# A minibinder against a CENP-V/GFA domain protein

The target is a CENP-V/GFA domain-containing protein from Pseudochelatococcus, possibly just one domain of it. The binding site spans strands, loops and short helices, mixing aromatic side chains with polar and charged ones.

Target sequence: MTHAAIKAQCLCGAVELSAVPENDEAGVCHCSMCQRWAGGISILRTCSELVVVKGDALGIYESSEWGERGFCRNCGSSLFWRAKEGGHSSVSASAFENYDGLRLTSEIFYDRKPAFYALANDTKKMTEAETIAFFTGAGAGDANEGSAQHGKDHDHG

The starting binder has 66 residues, with two helices and a connecting loop: QKLSELSDEELREMIRRMLERIIRRRKAKGESPNPLNMDGFTREERNDFIDLLHYAYARRQRRERN

In silico complex, binder last:
């Protein structure tokens, strides 16, 4: 099944995107980079395709060797994170025209969320430790030998 | 180096090796790093690591969607 591309844009309209969301879900990343970049709560949709339709005002911040963040140089809207090689992107949920059918389902780096707010939604939550362990394989079997206590016998049984 | 060409296991290993390098740097400076948080990462290390985690998360979301 081919999913339709939908329009997303910055506050002033000078940057326009065509994006194919993977599903009707949004998620929050509470890591310090996402909070600072978004100026608050970073609510994103994972998209399989992202095309810049109007880009004269598009700014790119190369956050790392692997990823970059798009924003509008005219109005400042934080619009997306994407892999530099292509193929994966996360687009600000608020850049889309409407929220019909959209559900907030996940929060990662949850223990980095500032204490002064909480989201009421029933979300799947992962702490920083859970997120790191999951994606490094620390809890998935061939765990890194003694990364916490380097080579100690009693830690591995 | 194309992340899309890595298997899930290879991507996980790449992320693990980056974490291990950071842990070794911190131990060499006399720290006692917790391998399950980023409190002692440099800004460049944190940015690289977080972006790799973001990539892996997005890739897993695609695999788990219904």
């Amino acid at each position: 099944m081919t999913h339709a591309a939908i329009k997303a844009q910055c506050l002033c309209g000078a940057v326009e995107l065509s994006a194919v969301p993977e599903n009707d879900e949004a998620g929050v990343c509470h890591c310090s980079m996402c909070q600072r970049w978004a100026g608050g709560i970073s609510i994103l949709r994972t998209c399989s395709e992202l095309v810049v339709v109007k880009g004269d005002a598009l700014g790119i911040y190369e956050s790392s060797e692997w990823g970059e963040r798009g924003f509008c140089r005219n109005c400042g809207s934080s619009l997306f994170w994407r892999a530099k090689e292509g193929g994966h992107s996360s687009v600000s949920a608020s850049a889309f025209e409407n929220y019909d059918g959209l559900r907030l389902t996940s929060e990662i780096f949850y223990d980095r969320k500032p204490a002064f707010y909480a989201l009421a939604n029933d979300t799947k939550k992962m702490t920083e430790a859970e997120t790191i362990a999951f994606f490094t394989g620390a809890g998935a079997g061939d765990a890194n030998e003694g990364s916490a206590q380097h080579g100690k016998d009693h830690d591995h049984g | 180096q194309k992340l899309s060409e890595l298997s899930d296991e290879e991507l996980r290993e790449m992320i693990r090796r980056m974490l291990e390098r950071i842990i070794r740097r911190r131990k060499a400076k006399g720290e006692s790093p917790n391998p399950l948080n980023m409190d002692g990462f440099t800004r460049e290390e944190r940015n690289d690591f977080i972006d790799l985690l973001h990539y892996a998360y997005a890739r897993r979301q695609r695999r788990e969607r219904n």

Every structure and binding effect here is a computed prediction, and none is a measurement. Each step mutates the binder's running best and is compared with it.

## The two helices

Q: If you try arginine 59 to isoleucine, what outcome for binding would you anticipate?

A: A large predicted decline. Arg59, on the second helix, rests against target His88, and with isoleucine no reliable complex emerges. A short, branched side chain may be a poor substitute for arginine's long, polar one here.

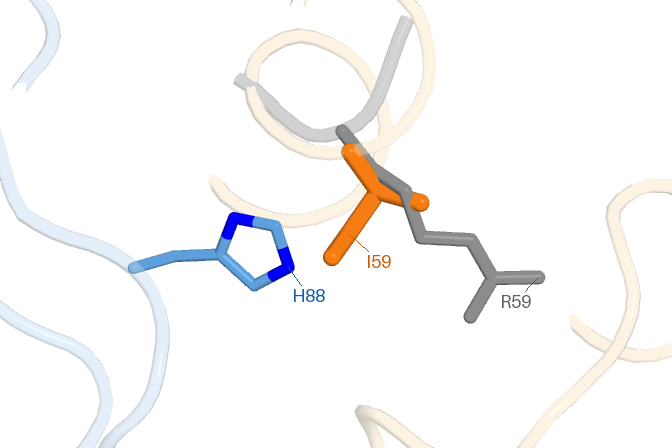
Arginine 59 to isoleucine near target His88, overlaid on the earlier pose, with the old side chain gray, the new orange and target residues blue. Throughout, dashed lines are the polar contacts of just the one model drawn; the description keeps to bonds found in a majority of the models.

Q: Would arginine 46 to tryptophan with tyrosine 57 to leucine outcompete the running best?

A: No, it is predicted to lose badly. Arg46 only grazes target Ser32, whereas Tyr57 hydrogen-bonds to target Ser106 and lies against Ile108 and Phe135. The variant has no dependable pose. Leucine cannot make that bond, though the bulky tryptophan could also be responsible.

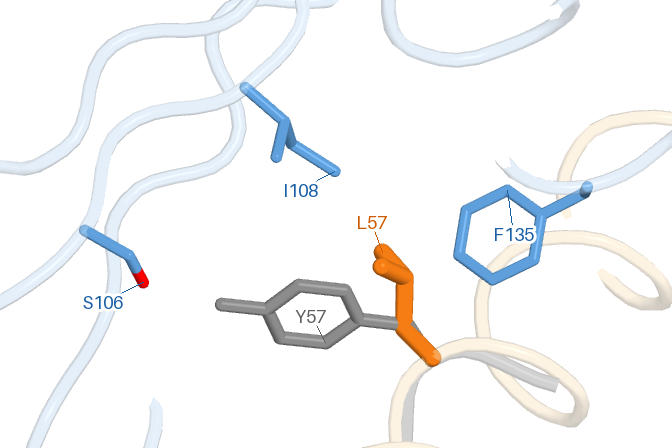
Tyrosine 57 to leucine, with target Ser106, Ile108 and Phe135.

Q: Is the methionine 14 to phenylalanine variant a stronger binder?

A: Yes, it is predicted to be stronger, and it becomes the running best. Both side chains reach from the first helix to target Trp66, but an aromatic ring plausibly fits the indole better. New contacts also appear elsewhere, including binder Phe49 against target Thr136.

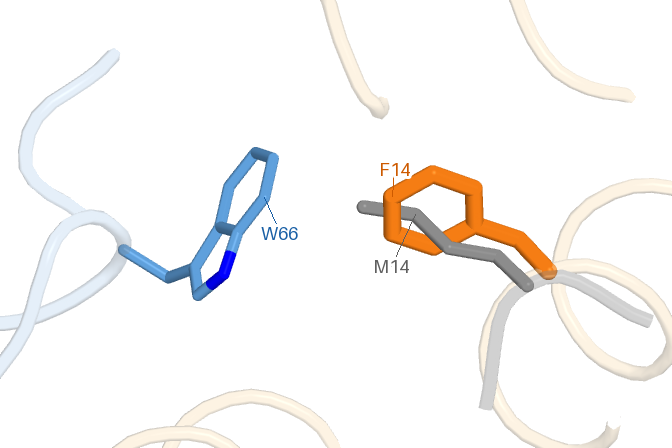
Methionine 14 to phenylalanine, beside target Trp66.

Q: Is leucine 36 to methionine with aspartate 51 to glutamine a gain-of-affinity pair?

A: No, predicted affinity falls sharply, and no convincing pose remains. Leu36, in the connecting loop, covers target Ala129, Ile132 and Ala133. Asp51, on the second helix, hydrogen-bonds to target Ser63, Ser64 and Trp81. That network may need a short carboxylate, but neither mutation is tested alone.

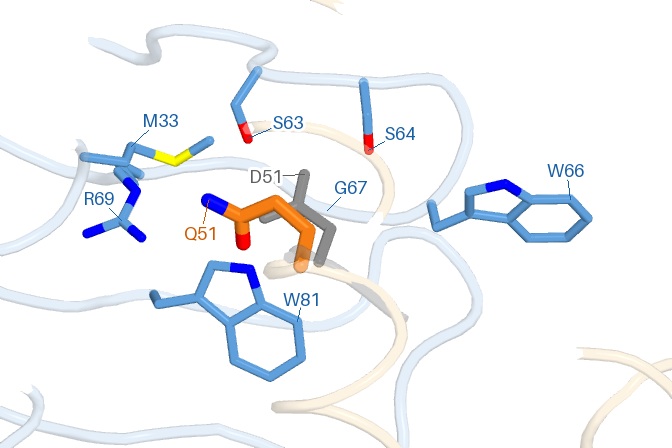
Aspartate 51 to glutamine, overlaid on the earlier pose near target Ser63, Ser64 and Trp81.

## The polar rim and the connecting loop

Q: What's the verdict on glutamine 61 to glutamate with glutamate 64 to arginine?

A: Favourable: predicted binding improves, and both are carried forward. Near the end of the second helix, Glu61 keeps glutamine's contact with target Thr46 and adds a hydrogen bond to Asn23. Position 64, previously without a steady partner, forms a salt bridge with target Glu25. This may offset the repulsion between that residue and nearby binder Glu61.

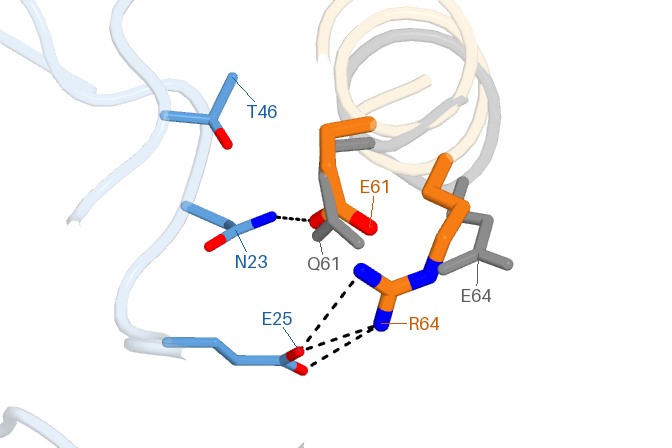
Glutamine 61 to glutamate and glutamate 64 to arginine, with target Asn23, Glu25 and Thr46.

Q: What would you anticipate from methionine 38 to arginine with phenylalanine 49 to leucine?

A: A steep decline in predicted binding, with no trustworthy pose. Met38 leans on target Phe109 while its backbone bonds to Glu128, and Phe49 meets target Ile132 and Thr136. Adding charge at one hydrophobic contact and shrinking the other could each do harm.

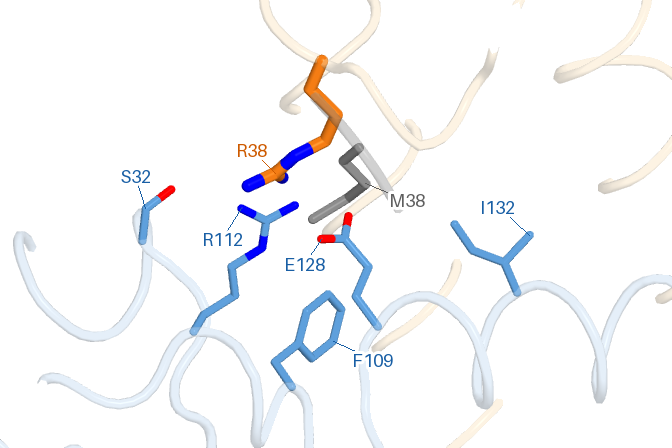
Methionine 38 to arginine, with target Phe109, Arg112 and Glu128.

Q: Would tyrosine 55 to lysine with glutamate 61 to aspartate outcompete the running best?

A: No, it is expected to lose by a wide margin. Tyr55 sits against target Ala83 and His88 and hydrogen-bonds to Glu85, while Glu61 bonds to target Asn23. The variant cannot be placed reliably. Lysine lacks the ring, and aspartate may be too short.

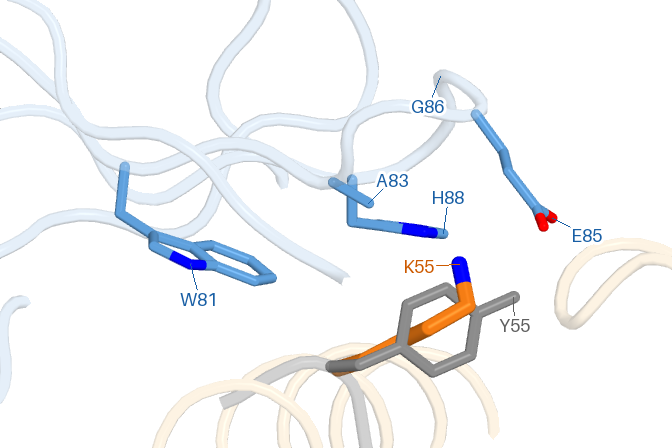
Tyrosine 55 to lysine, with target Ala83, Glu85 and His88.

Q: Does glutamate 20 to asparagine with aspartate 39 to glutamine make a stronger binder?

A: No, it is predicted to bind about as well, so the running best stays. Position 20, on the first helix, has no lasting target contact either way. Gln39 gives up the loop's salt bridge to target Arg112, which therefore seems dispensable.

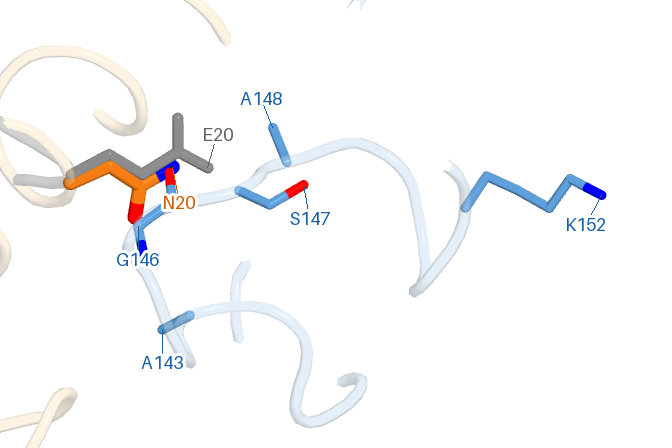
Glutamate 20 to asparagine, with target Ala143, Ser147 and Lys152.

Q: Is lysine 2 to arginine with glutamate 13 to alanine a gain-of-affinity pair?

A: No, computed affinity is essentially unchanged, and neither is kept. Lys2 only brushes target Glu85, while Arg2 lies against it and bonds to its backbone. Position 13 has no steady partner before or after. An extra bond at the binder's tip may be worth little.

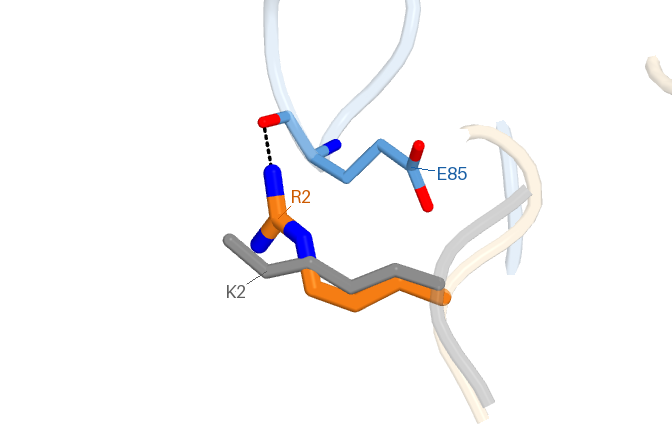
Lysine 2 to arginine, beside target Glu85.

## The loops and their neighbouring helices

Q: What's the verdict on asparagine 37 to serine with arginine 62 to histidine?

A: Favourable: modelled binding improves, and this becomes the running best. Asn37 merely touches target Glu128, whereas Ser37 hydrogen-bonds to it and to Arg112. His62 replaces arginine's salt bridge to target Glu22 with a hydrogen bond and gives up contacts with Ser48 and Gly87. A better anchored loop may explain the gain, although the mutations come together.

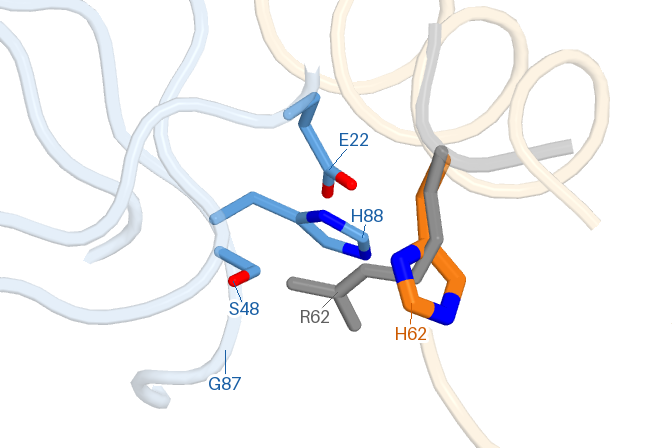
Arginine 62 to histidine, with target Glu22, Ser48 and Gly87.

Q: If you try serine 4 to aspartate with arginine 12 to lysine, what would you anticipate?

A: Essentially no predicted change, and the pair is set aside. Asp4 loses serine's hydrogen bonds to target Glu85, while Lys12 preserves arginine's contacts with target Phe135 and Thr136. The bonds at position 4 appear optional.

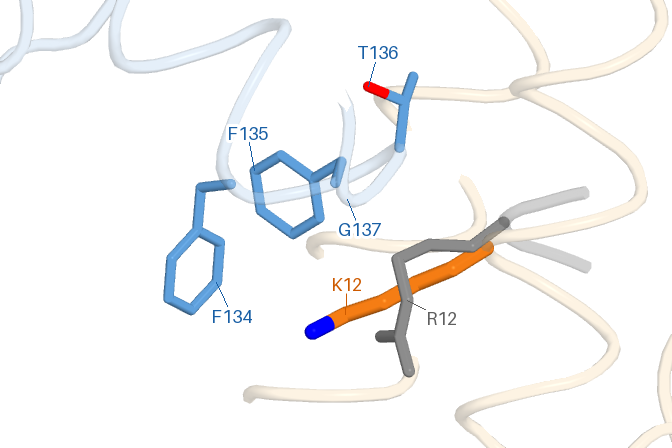
Arginine 12 to lysine, with target Phe135 and Thr136.

Q: Would leucine 36 to serine outcompete the running best?

A: Plausibly not; the predictions look evenly matched, and leucine stays. Serine still touches target Ala129 but no longer reaches Ile132 or Ala133. This hydrophobic contact apparently contributes little.

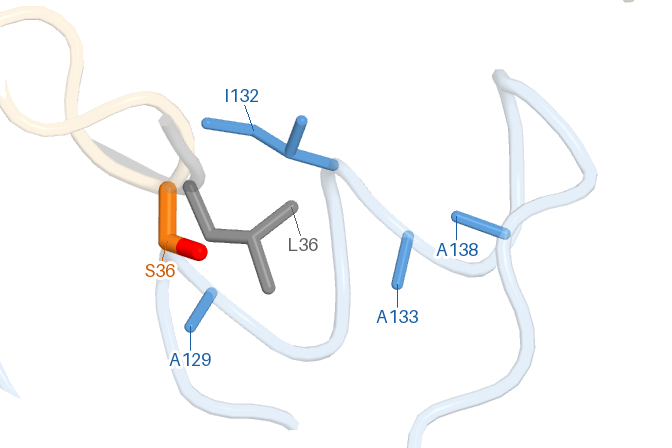
Leucine 36 to serine, with target Ala129, Ile132 and Ala133.

Q: Does leucine 36 to methionine with alanine 58 to tryptophan make a stronger binder?

A: No, it is predicted to be much weaker. Met36 retains leucine's partners. Ala58 fits against target His88, but Trp58 meets target Gly27 instead, and binder Ser37 loses its hydrogen bonds. Crowding at 58 is a reasonable suspect, although methionine is not cleared.

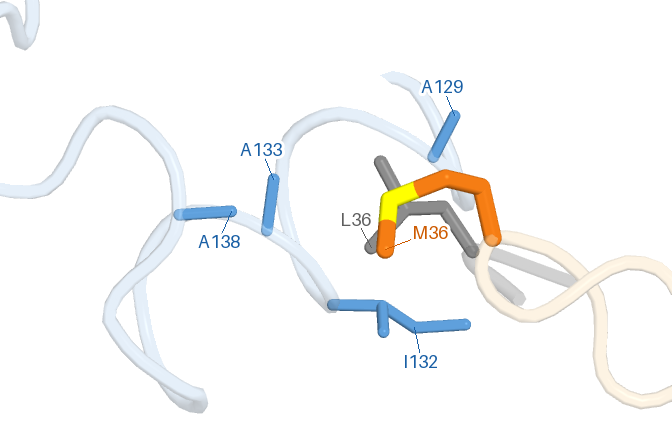
Leucine 36 to methionine, with target Ala129, Ile132 and Ala133.

Q: Is serine 4 to tyrosine with leucine 52 to isoleucine a gain-of-affinity pair?

A: No, it reduces predicted affinity. Tyr4 keeps the backbone bond to target Glu85 but loses the side-chain one, and Ile52, like leucine, touches target Trp66. Binder Phe49 loses contact with target Thr136 while other contacts form. These changes offer no clear explanation.

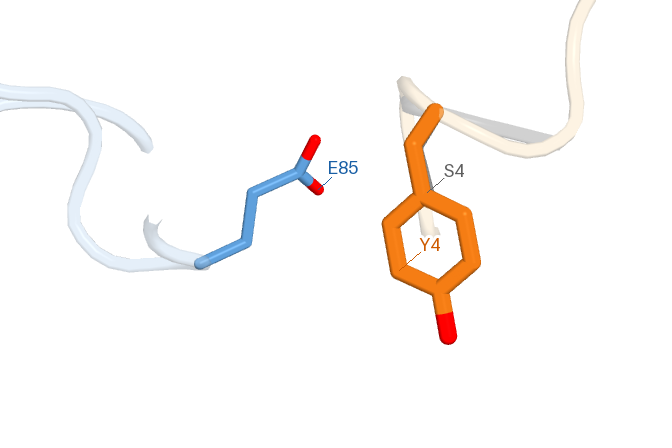
Serine 4 to tyrosine, beside target Glu85.

## The face of the second helix

Q: What's the verdict on methionine 38 to histidine with alanine 58 to tyrosine?

A: Very unfavourable, with much weaker predicted binding. His38 abandons target Phe109 and Glu128 to bond with Arg112. Tyr58 presses on target Trp81 as well as His88. The binder shifts and its Ser37 bonds disappear, perhaps because the ring at 58 needs room or the loop misses methionine.

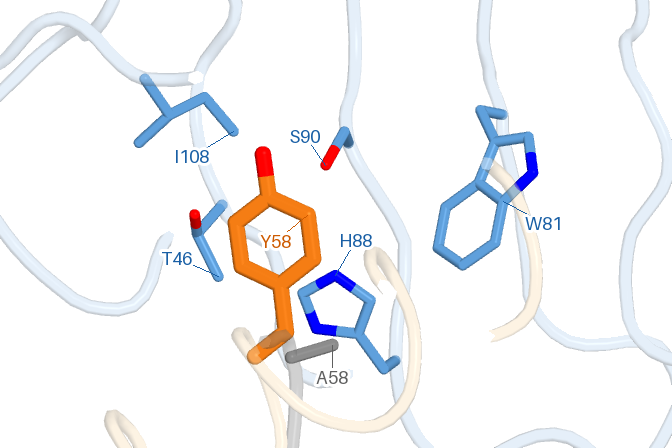
Alanine 58 to tyrosine, with target Trp81 and His88.

Q: What would you anticipate from leucine 3 to isoleucine with aspartate 51 to methionine?

A: A large predicted decline, leaving no credible pose. Leu3 touches target Trp66 and bonds through its backbone to Glu85. Methionine cannot reproduce the hydrogen bonds from Asp51 to target Ser63, Ser64 and Trp81. As with glutamine, this suggests aspartate matters, without isolating it.

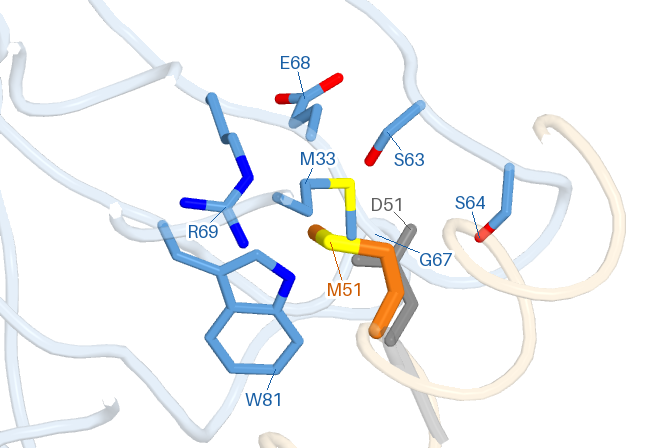
Aspartate 51 to methionine, overlaid on the earlier pose near target Ser63, Ser64 and Trp81.

Q: Would tyrosine 57 to arginine with histidine 62 to arginine outcompete the running best?

A: Plausibly not; they are predicted to be level, and the running best stays. Arg57 keeps tyrosine's bond to target Ser106 and its contacts with Ile108 and Phe135. Arg62 restores the salt bridge to target Glu22. Position 57 may need length and a hydrogen-bonding tip, which leucine lacks, more than a ring.

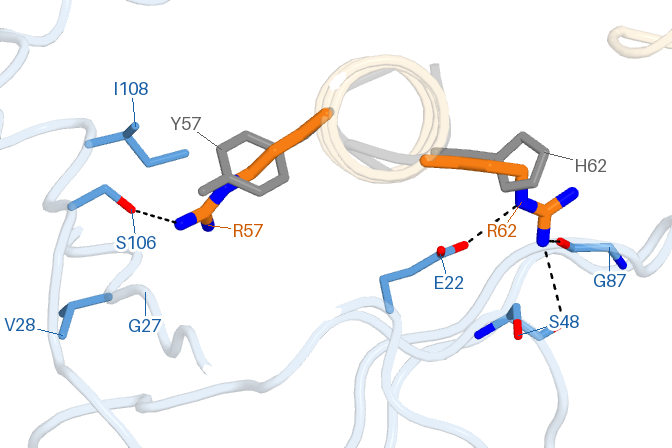
Tyrosine 57 to arginine and histidine 62 to arginine, with target Glu22, Ser106 and Ile108.

Q: Does alanine 58 to glycine with arginine 65 to asparagine make a stronger binder?

A: No, its computed binding is similar, and neither is adopted. Gly58 only skims target His88 and Thr46. Asn65 trades a salt bridge with target Glu22 for a hydrogen bond to Asn23, while binder Glu61 loses its own bond there. Position 58 seems to tolerate shrinking better than growing.

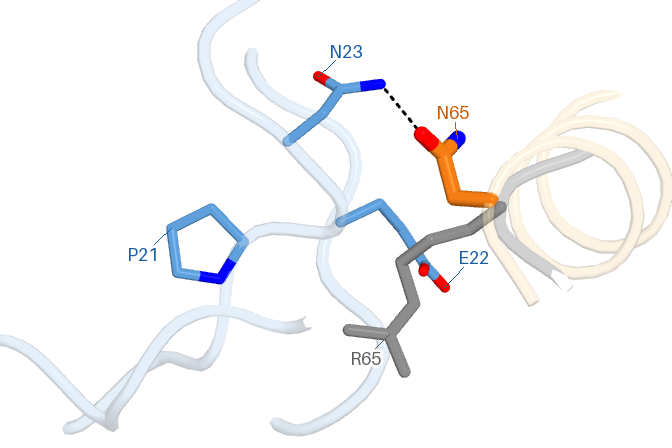
Arginine 65 to asparagine, with target Glu22 and Asn23.

Q: Is arginine 60 to leucine a gain-of-affinity substitution?

A: No, predicted affinity drops greatly. Leucine keeps arginine's contact with target Phe134 and adds Phe135. Farther away, binder Asp51 loses contact with target Gly67 and the Ser64 backbone, and pairs with Arg69. The local contacts do not explain the loss, though the helix may sit differently.

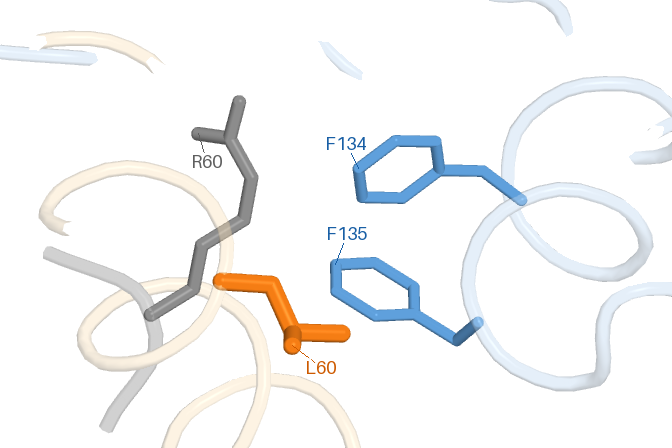
Arginine 60 to leucine, with target Phe134 and Phe135.

## The whole interface

The best design carries Phe14, Ser37, Glu61, His62 and Arg64. It has a confidently modelled interface and is predicted to bind far better than the start.

Final sequence: QKLSELSDEELREFIRRMLERIIRRRKAKGESPNPLSMDGFTREERNDFIDLLHYAYARREHRRRN

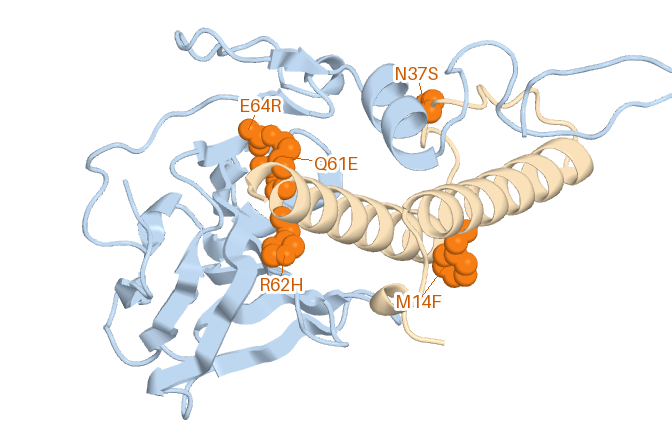
The final complex, with the target pale blue, the binder pale orange and the side chains that differ from the start as orange spheres.

The predictions favor a second helix that combines close packing with well-placed polar groups. Binder Asp51 bonds to target Ser63, Ser64 and Trp81, and Tyr55 lies against target His88. Position 57 appears to need a long hydrogen-bonding side chain, and position 58 a small one. Around this helix, they favor an aromatic ring at 14 against target Trp66, and hydrophobic Met38 and Phe49 against target Phe109 and Ile132. Much of this rests on paired mutations, so individual contributions remain uncertain.

At the edges, the favored pairs are Ser37 with His62, and Glu61 with Arg64, which reach target Arg112, Glu128, Glu22, Asn23 and Glu25. Binder positions 2, 13, 20, 36, 39 and 65 each accept at least one substitution. The changes to avoid, by these predictions, are large rings at 58, replacements for Asp51 or Met38, and branched hydrophobic side chains in place of Arg59 or Arg60.